The target is the chi subunit of DNA polymerase III from Alkalimarinus.

Target sequence: MAKADFYILNNRDHGARLSFLARLVEKATKLGHRIYIHTNSSQQATEIDDYLWSYKIESFLPHNLSNNRDISAPVTIGHSKTCEHHNDLLINLASELPGFYKNFDRIAEIVIQDDIILKELRSHYRQIKGDGTEALIHDFRQT

Starting nanobody, numbered sequentially like the target: QVQLQESGGGLVQPGGSLRLSCAASGTTLRTSDVGWYRQAPGKERELVASIDVFGKKEYAESVEGRFTISRDNVKNTLYLQMNSLKPEDTAMYYCRDEDKNSWGQGTQVTVSS

Computed backbone of the complex, before any changes:
Amino acid sequence: MAKADFYILNNRDHGARLSFLARLVEKATKLGHRIYIHTNSSQQATEIDDYLWSYKIESFLPHNLSNNRDISAPVTIGHSKTCEHHNDLLINLASELPGFYKNFDRIAEIVIQDDIILKELRSHYRQIKGDGTEALIHDFRQT
Amino acid sequence: QVQLQESGGGLVQPGGSLRLSCAASGTTLRTSDVGWYRQAPGKERELVASIDVFGKKEYAESVEGRFTISRDNVKNTLYLQMNSLKPEDTAMYYCRDEDKNSWGQGTQVTVSS
Repeated sequence: MAKADFYILNNRDHGARLSFLARLVEKATKLGHRIYIHTNSSQQATEIDDYLWSYKIESFLPHNLSNNRDISAPVTIGHSKTCEHHNDLLINLASELPGFYKNFDRIAEIVIQDDIILKELRSHYRQIKGDGTEALIHDFRQT
Repeated sequence: QVQLQESGGGLVQPGGSLRLSCAASGTTLRTSDVGWYRQAPGKERELVASIDVFGKKEYAESVEGRFTISRDNVKNTLYLQMNSLKPEDTAMYYCRDEDKNSWGQGTQVTVSS
């Protein structure tokens, strides 16, 4: 029974999206969750991996790329159309909602005030609601 | 239980203005897709304006430029500012929470000379 969480930030910068991602990952790993971060491509996966390494040095976040084969790490970053060994928390950074998203207990989407991200995640929200999956809004905007 | 209560309707002359309000309880409007619909006698209910959870506003072509949807998240209230009203705008106006599929009871707007 999958549940989706949409975190709507009051910032248009992609740096704010990455900062929120790192905080979400840190919180979820402290709570004992295993996280799969879905990206558009190997290039994006590497960029996210590099960012989390930098954040990890300051906050101690173990992670790996999905092709690394270290399934003991609490965070895996990938871009595959299929997903094995992951069913806890999906954080979607890809432009499309992955078809396997329902295999996860929870799905997180991080919304910033960038027109492209807004359009993409609005579409994801509609798809999730259309599939009958519960979608919760965490609104960090103050207007 | 979700409750939506519209107000602000009435009789107005062509070219006039009205502001409709929709007060909500049992739901949080800022975290739902919400909208205003209207139904004229003998016609189907039609979407007038909407605002989604992300803040994108959409308008029916017939009201674009004249009507403005807005949301006050502190008061948990949805608004429809209607300017340059025409006799064709005469209808019962309804507030809707799209995610809960909940409707208000409606407020009548009558535009007549």

Every structure and binding verdict here is predicted, not measured.

## Step 1

Q: Would V53P be a predicted gain or loss for binding?

A: A large gain, and it becomes the current lead. Like valine, this CDR2 proline packs against target Y125 and I137, with a backbone hydrogen bond to target R141. Binder D33 gains a hydrogen bond to target Y125, and binder E58 a salt bridge to target R122. Proline's ring may hold the loop in a favorable shape.

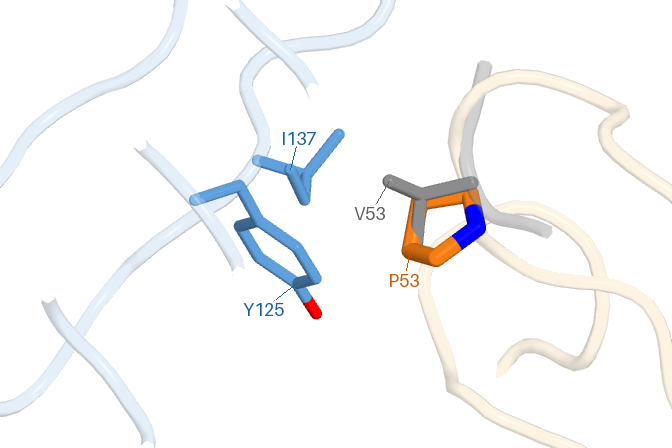
V53P beside target Y125 and I137, with the old side chain gray, the new one orange and target residues blue. Only one of the repeated predictions is pictured each time, with dashes for its possible hydrogen bonds; the text follows the consensus of the predictions, so the two can differ.

## Step 2

Q: Would you expect P53K to loosen the binder's hold?

A: Yes, the predicted hold loosens greatly. Lysine keeps proline's contacts and adds a hydrogen bond to target Y125, but binder D33 and E58 lose salt bridges. A flexible, positive side chain probably suits this hydrophobic spot in basic surroundings poorly.

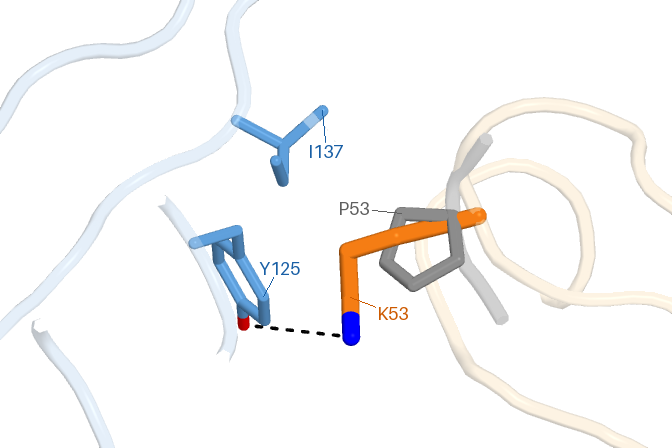
P53K beside target Y125 and I137.

## Step 3

Q: Should V34T+G55D+K56Y leave predicted binding intact, or change it?

A: Change it for the better, and all three edits carry forward. In CDR2, G55 only grazes target R141, whereas aspartate forms a salt bridge with it. Y56 lies against target R122 as lysine did, without the positive charge. Binder position 34 makes no steady contact either way. Better charge matching is plausible, but no edit is tested alone.

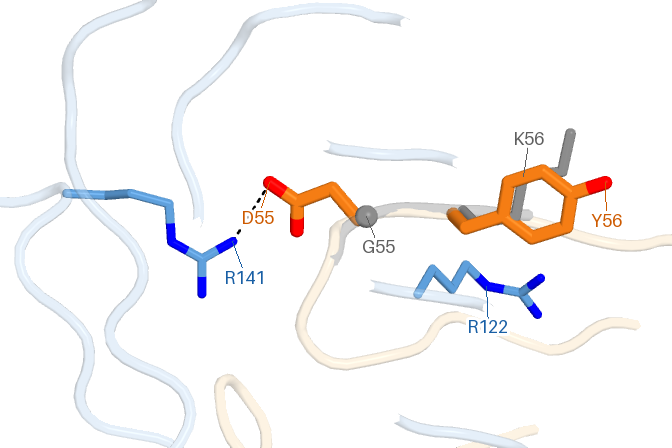
K56Y and G55D with target R122 and R141.

## Step 4

Q: If we make D52G+P53I+F54H, do we lose predicted affinity?

A: Yes, it falls steeply. Glycine gives up the salt bridge from binder D52 to target R122. Histidine replaces binder F54, which nestles among target F6, I8, V111, L121, R122 and Y125. The nanobody shifts, with I53 and H54 meeting target F20 and R23, perhaps because several anchors change together.

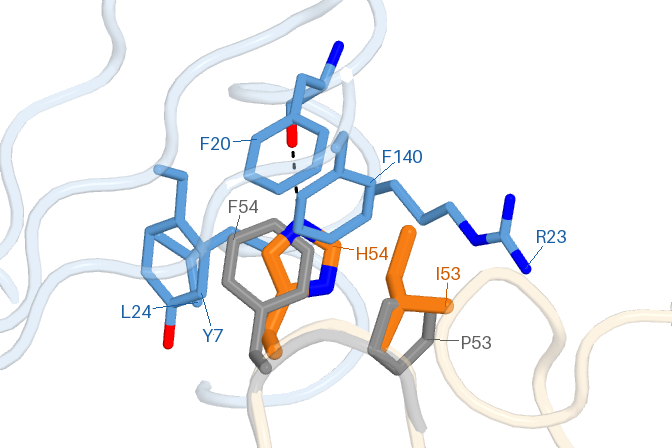
F54H and P53I with target Y7, F20, R23 and L24.

## Step 5

Q: Is D33F+P53L+F54V a gain or a loss for modelled binding?

A: A large loss, with no reliable placement on the target. Phenylalanine cannot make the salt bridges that D33, in CDR1, forms with target R126 and K129. The binder also gives up its rigid proline and aromatic F54. Any of these changes could contribute.

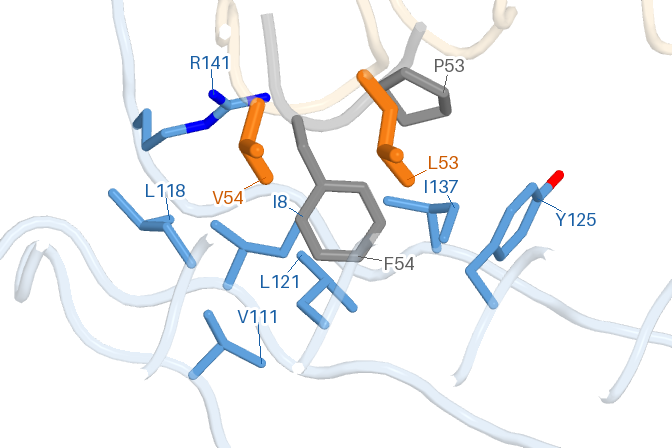
F54V and P53L with target V111, L121, Y125 and I137.

## Step 6

Q: Would you expect R30K+F54Y+D99Y to weaken the hold?

A: Yes, the predicted hold is far weaker, and the binder's position becomes uncertain. Lysine keeps the charge with which binder R30 pairs with target D139. However, F54Y brings a hydroxyl to a largely hydrophobic pocket, and D99Y removes the CDR3 acid that pairs with target K129. Their separate effects are unknown.

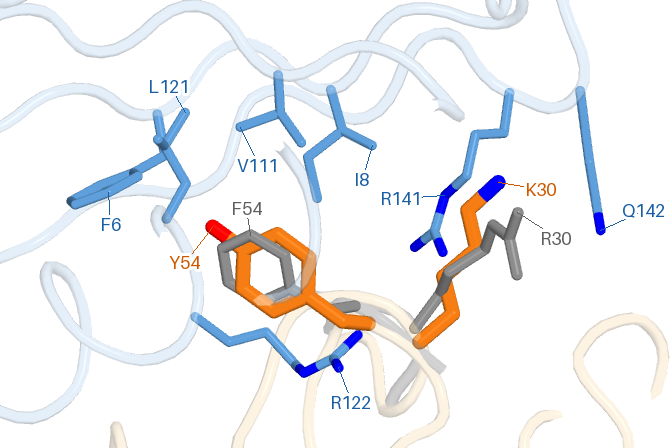
F54Y and R30K with target F6, V111, L121 and R141.

## Step 7

Q: Should I expect T28I+R30S+S32H to preserve binding or alter it?

A: Predicted binding improves, making this the current lead. In CDR1, R30 forms a salt bridge with target D139 but sits near the positive target R141. Serine hydrogen-bonds to D139 without that repulsion, which may help. Binder positions 28 and 32 make no steady contacts before or after, though they could contribute indirectly.

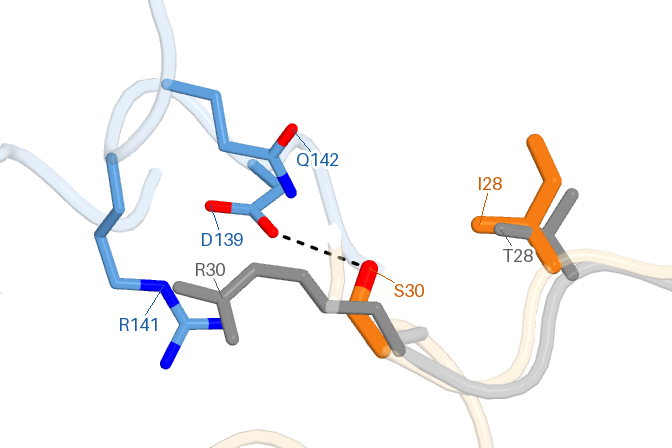
R30S and T28I with target D139, R141 and Q142.

## Step 8

Q: Does P53V cost predicted affinity?

A: Yes, affinity falls. Valine keeps the packing on target Y125 and I137 and the backbone bond to target R141, so these contacts do not explain the drop. Together with step 1, it suggests that proline helps through loop shape.

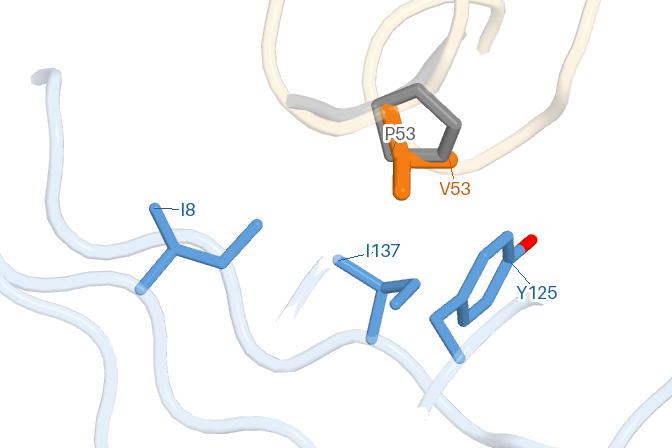
P53V beside target I8, Y125 and I137.

## Step 9

Q: Would S30R+H32S+D55G be a gain or a loss in the predictions?

A: A loss. Arginine trades serine's hydrogen bond to target D139 for a salt bridge, while glycine gives up the salt bridge to target R141. Binder position 32 still has no steady partner. The added positive charge and lost acid may both suit this basic surface poorly.

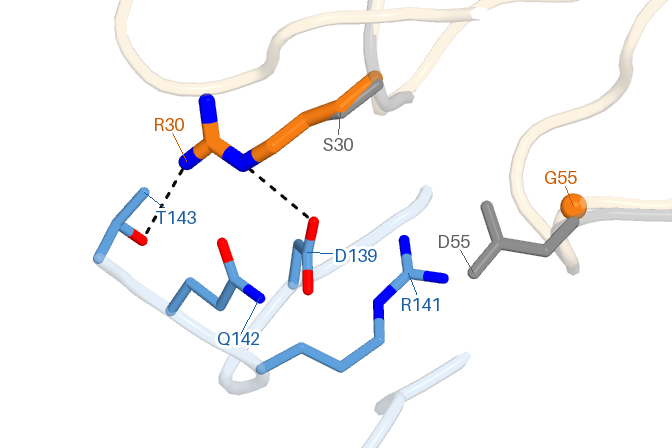
S30R and D55G with target D139 and R141.

## Step 10

Q: Would you expect D33S to loosen the modelled hold?

A: Yes, it loosens. Aspartate pairs with both R126 and K129 on the target's helix, whereas serine holds no steady contact. Binder D52 also loses its salt bridge to target R126. This lone edit suggests that the negative charge matters here.

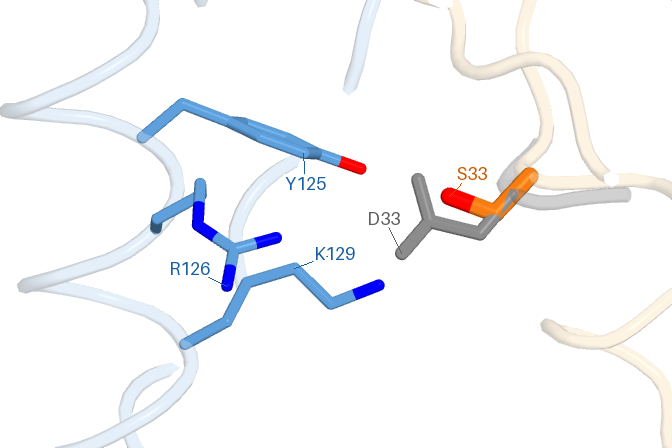
D33S beside target Y125, R126 and K129.

## Step 11

Q: Should T31N+D55Y+Y56F leave binding intact, or change it?

A: Predicted binding is much worse, and no dependable pose emerges. Polar asparagine replaces binder T31, which rests on target I137. Tyrosine removes the acid facing target R141, and phenylalanine drops the hydroxyl from the ring against target R122. The bulky, uncharged Y55 is a plausible but unproven cause.

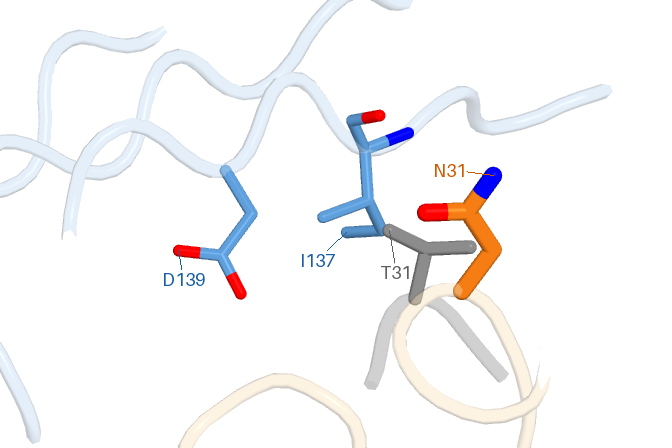
T31N beside target I137 and D139.

## Step 12

Q: If we make S30R+D55G+Y56K, does computed affinity drop?

A: Yes, it drops. As in step 9, binder R30 gains a salt bridge to target D139 while the one to target R141 disappears. Lysine lies against target R122 in tyrosine's place, bringing like charges together. All three edits make the binder more positive, which likely hurts.

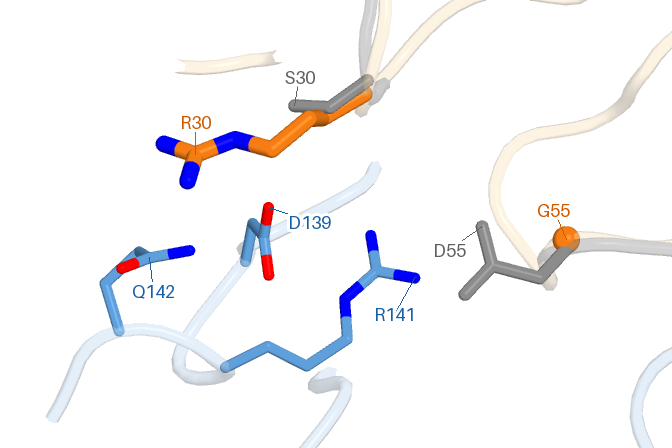
S30R and D55G with target D139, R141 and Q142.

## Step 13

Q: Would F54I be a gain or a loss for predicted binding?

A: A large loss. Isoleucine still touches target F6, V111, R122 and Y125, and adds a backbone hydrogen bond to R122, but misses target L121. Binder D52 loses its salt bridges to target R122 and R126, and binder D33 its bridge to R126. The flat ring probably fills the pocket better and positions the neighboring acids.

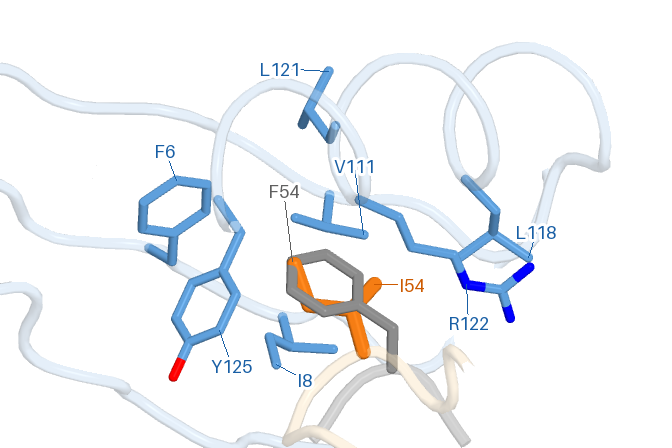
F54I among target F6, V111, L121, R122 and Y125.

## Step 14

Q: Would you expect D52N+P53E+Y56I to loosen the hold?

A: Yes, by a wide margin in the prediction. The original residues engage target R122, R126, Y125 and I137, but the edited binder sits elsewhere. Its E53 pairs with target R23 and K27, I56 meets target A28 and L31, and N52 makes only glancing contact. Moving the acid from position 52 to a hydrophobic spot may undo the fit.

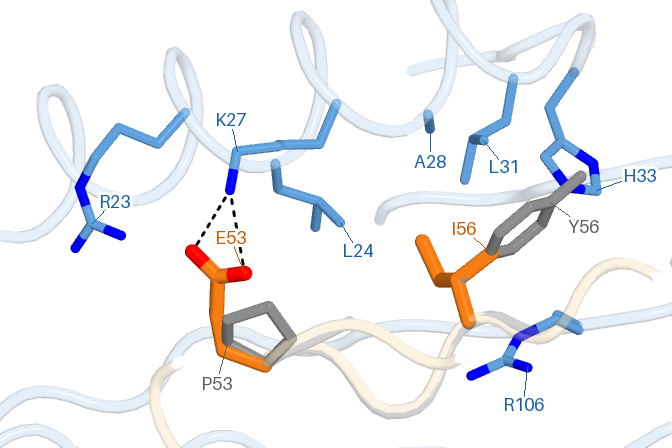
P53E and Y56I with target R23, K27, A28 and L31.

## Step 15

Q: Should I expect S30D+D55Y+Y56K to preserve binding or change it?

A: Predicted binding worsens sharply, leaving no trustworthy pose. Aspartate replaces the serine bonded to the acidic target D139, lysine replaces the ring beside the basic target R122, and tyrosine cannot form the salt bridge to target R141. Two repulsions and a lost attraction could explain the result.

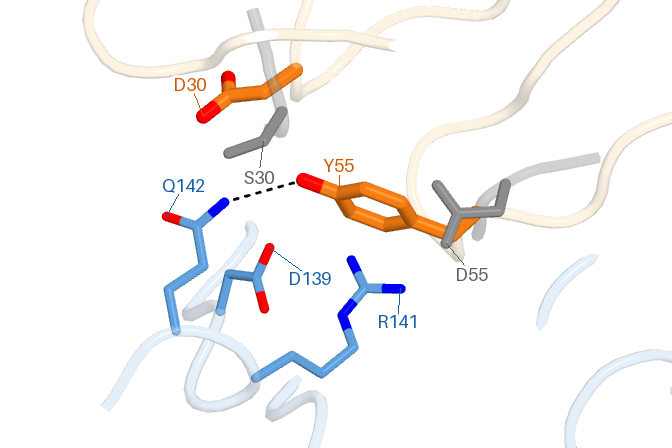
D55Y and S30D with target D139, R141 and Q142.

## What the target wants

The best design comes from step 7 and carries T28I+R30S+S32H+V34T+V53P+G55D+K56Y. Its interface is confidently modelled, and its predicted binding far exceeds that of the start.

Final sequence: QVQLQESGGGLVQPGGSLRLSCAASGTILSTHDTGWYRQAPGKERELVASIDPFDYKEYAESVEGRFTISRDNVKNTLYLQMNSLKPEDTAMYYCRDEDKNSWGQGTQVTVSS

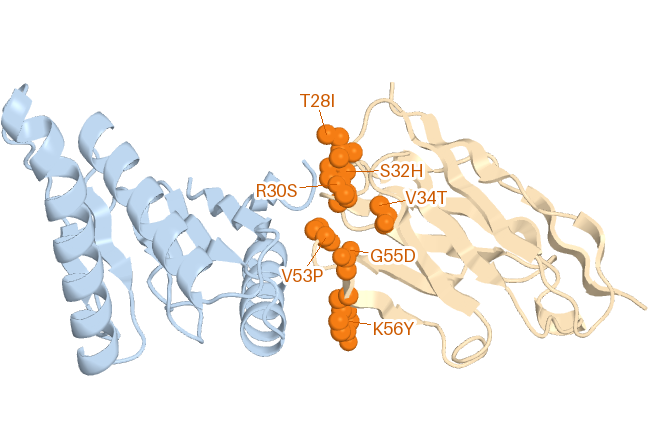
The final complex, with the target pale blue, the binder pale orange and side chains that differ from the start as orange spheres.

The predictions favor a hydrophobic CDR2 center: phenylalanine at binder position 54, among target F6, V111, L121 and Y125, and proline at 53, against target Y125 and I137.

Around that center, they favor acids facing the target's positive charges. Binder D33 pairs with target R126 and K129, D52 with target R122 and R126, D55 with target R141, and D99 with target K129. Only D33 is tested alone. With support only from combined edits, they also favor the uncharged binder residues S30 by target D139, T31 on target I137 and Y56 on target R122.

They argue against replacing binder P53 or F54, even with another hydrophobic residue, and against removing the interface acids or adding positive charge to this face of the binder.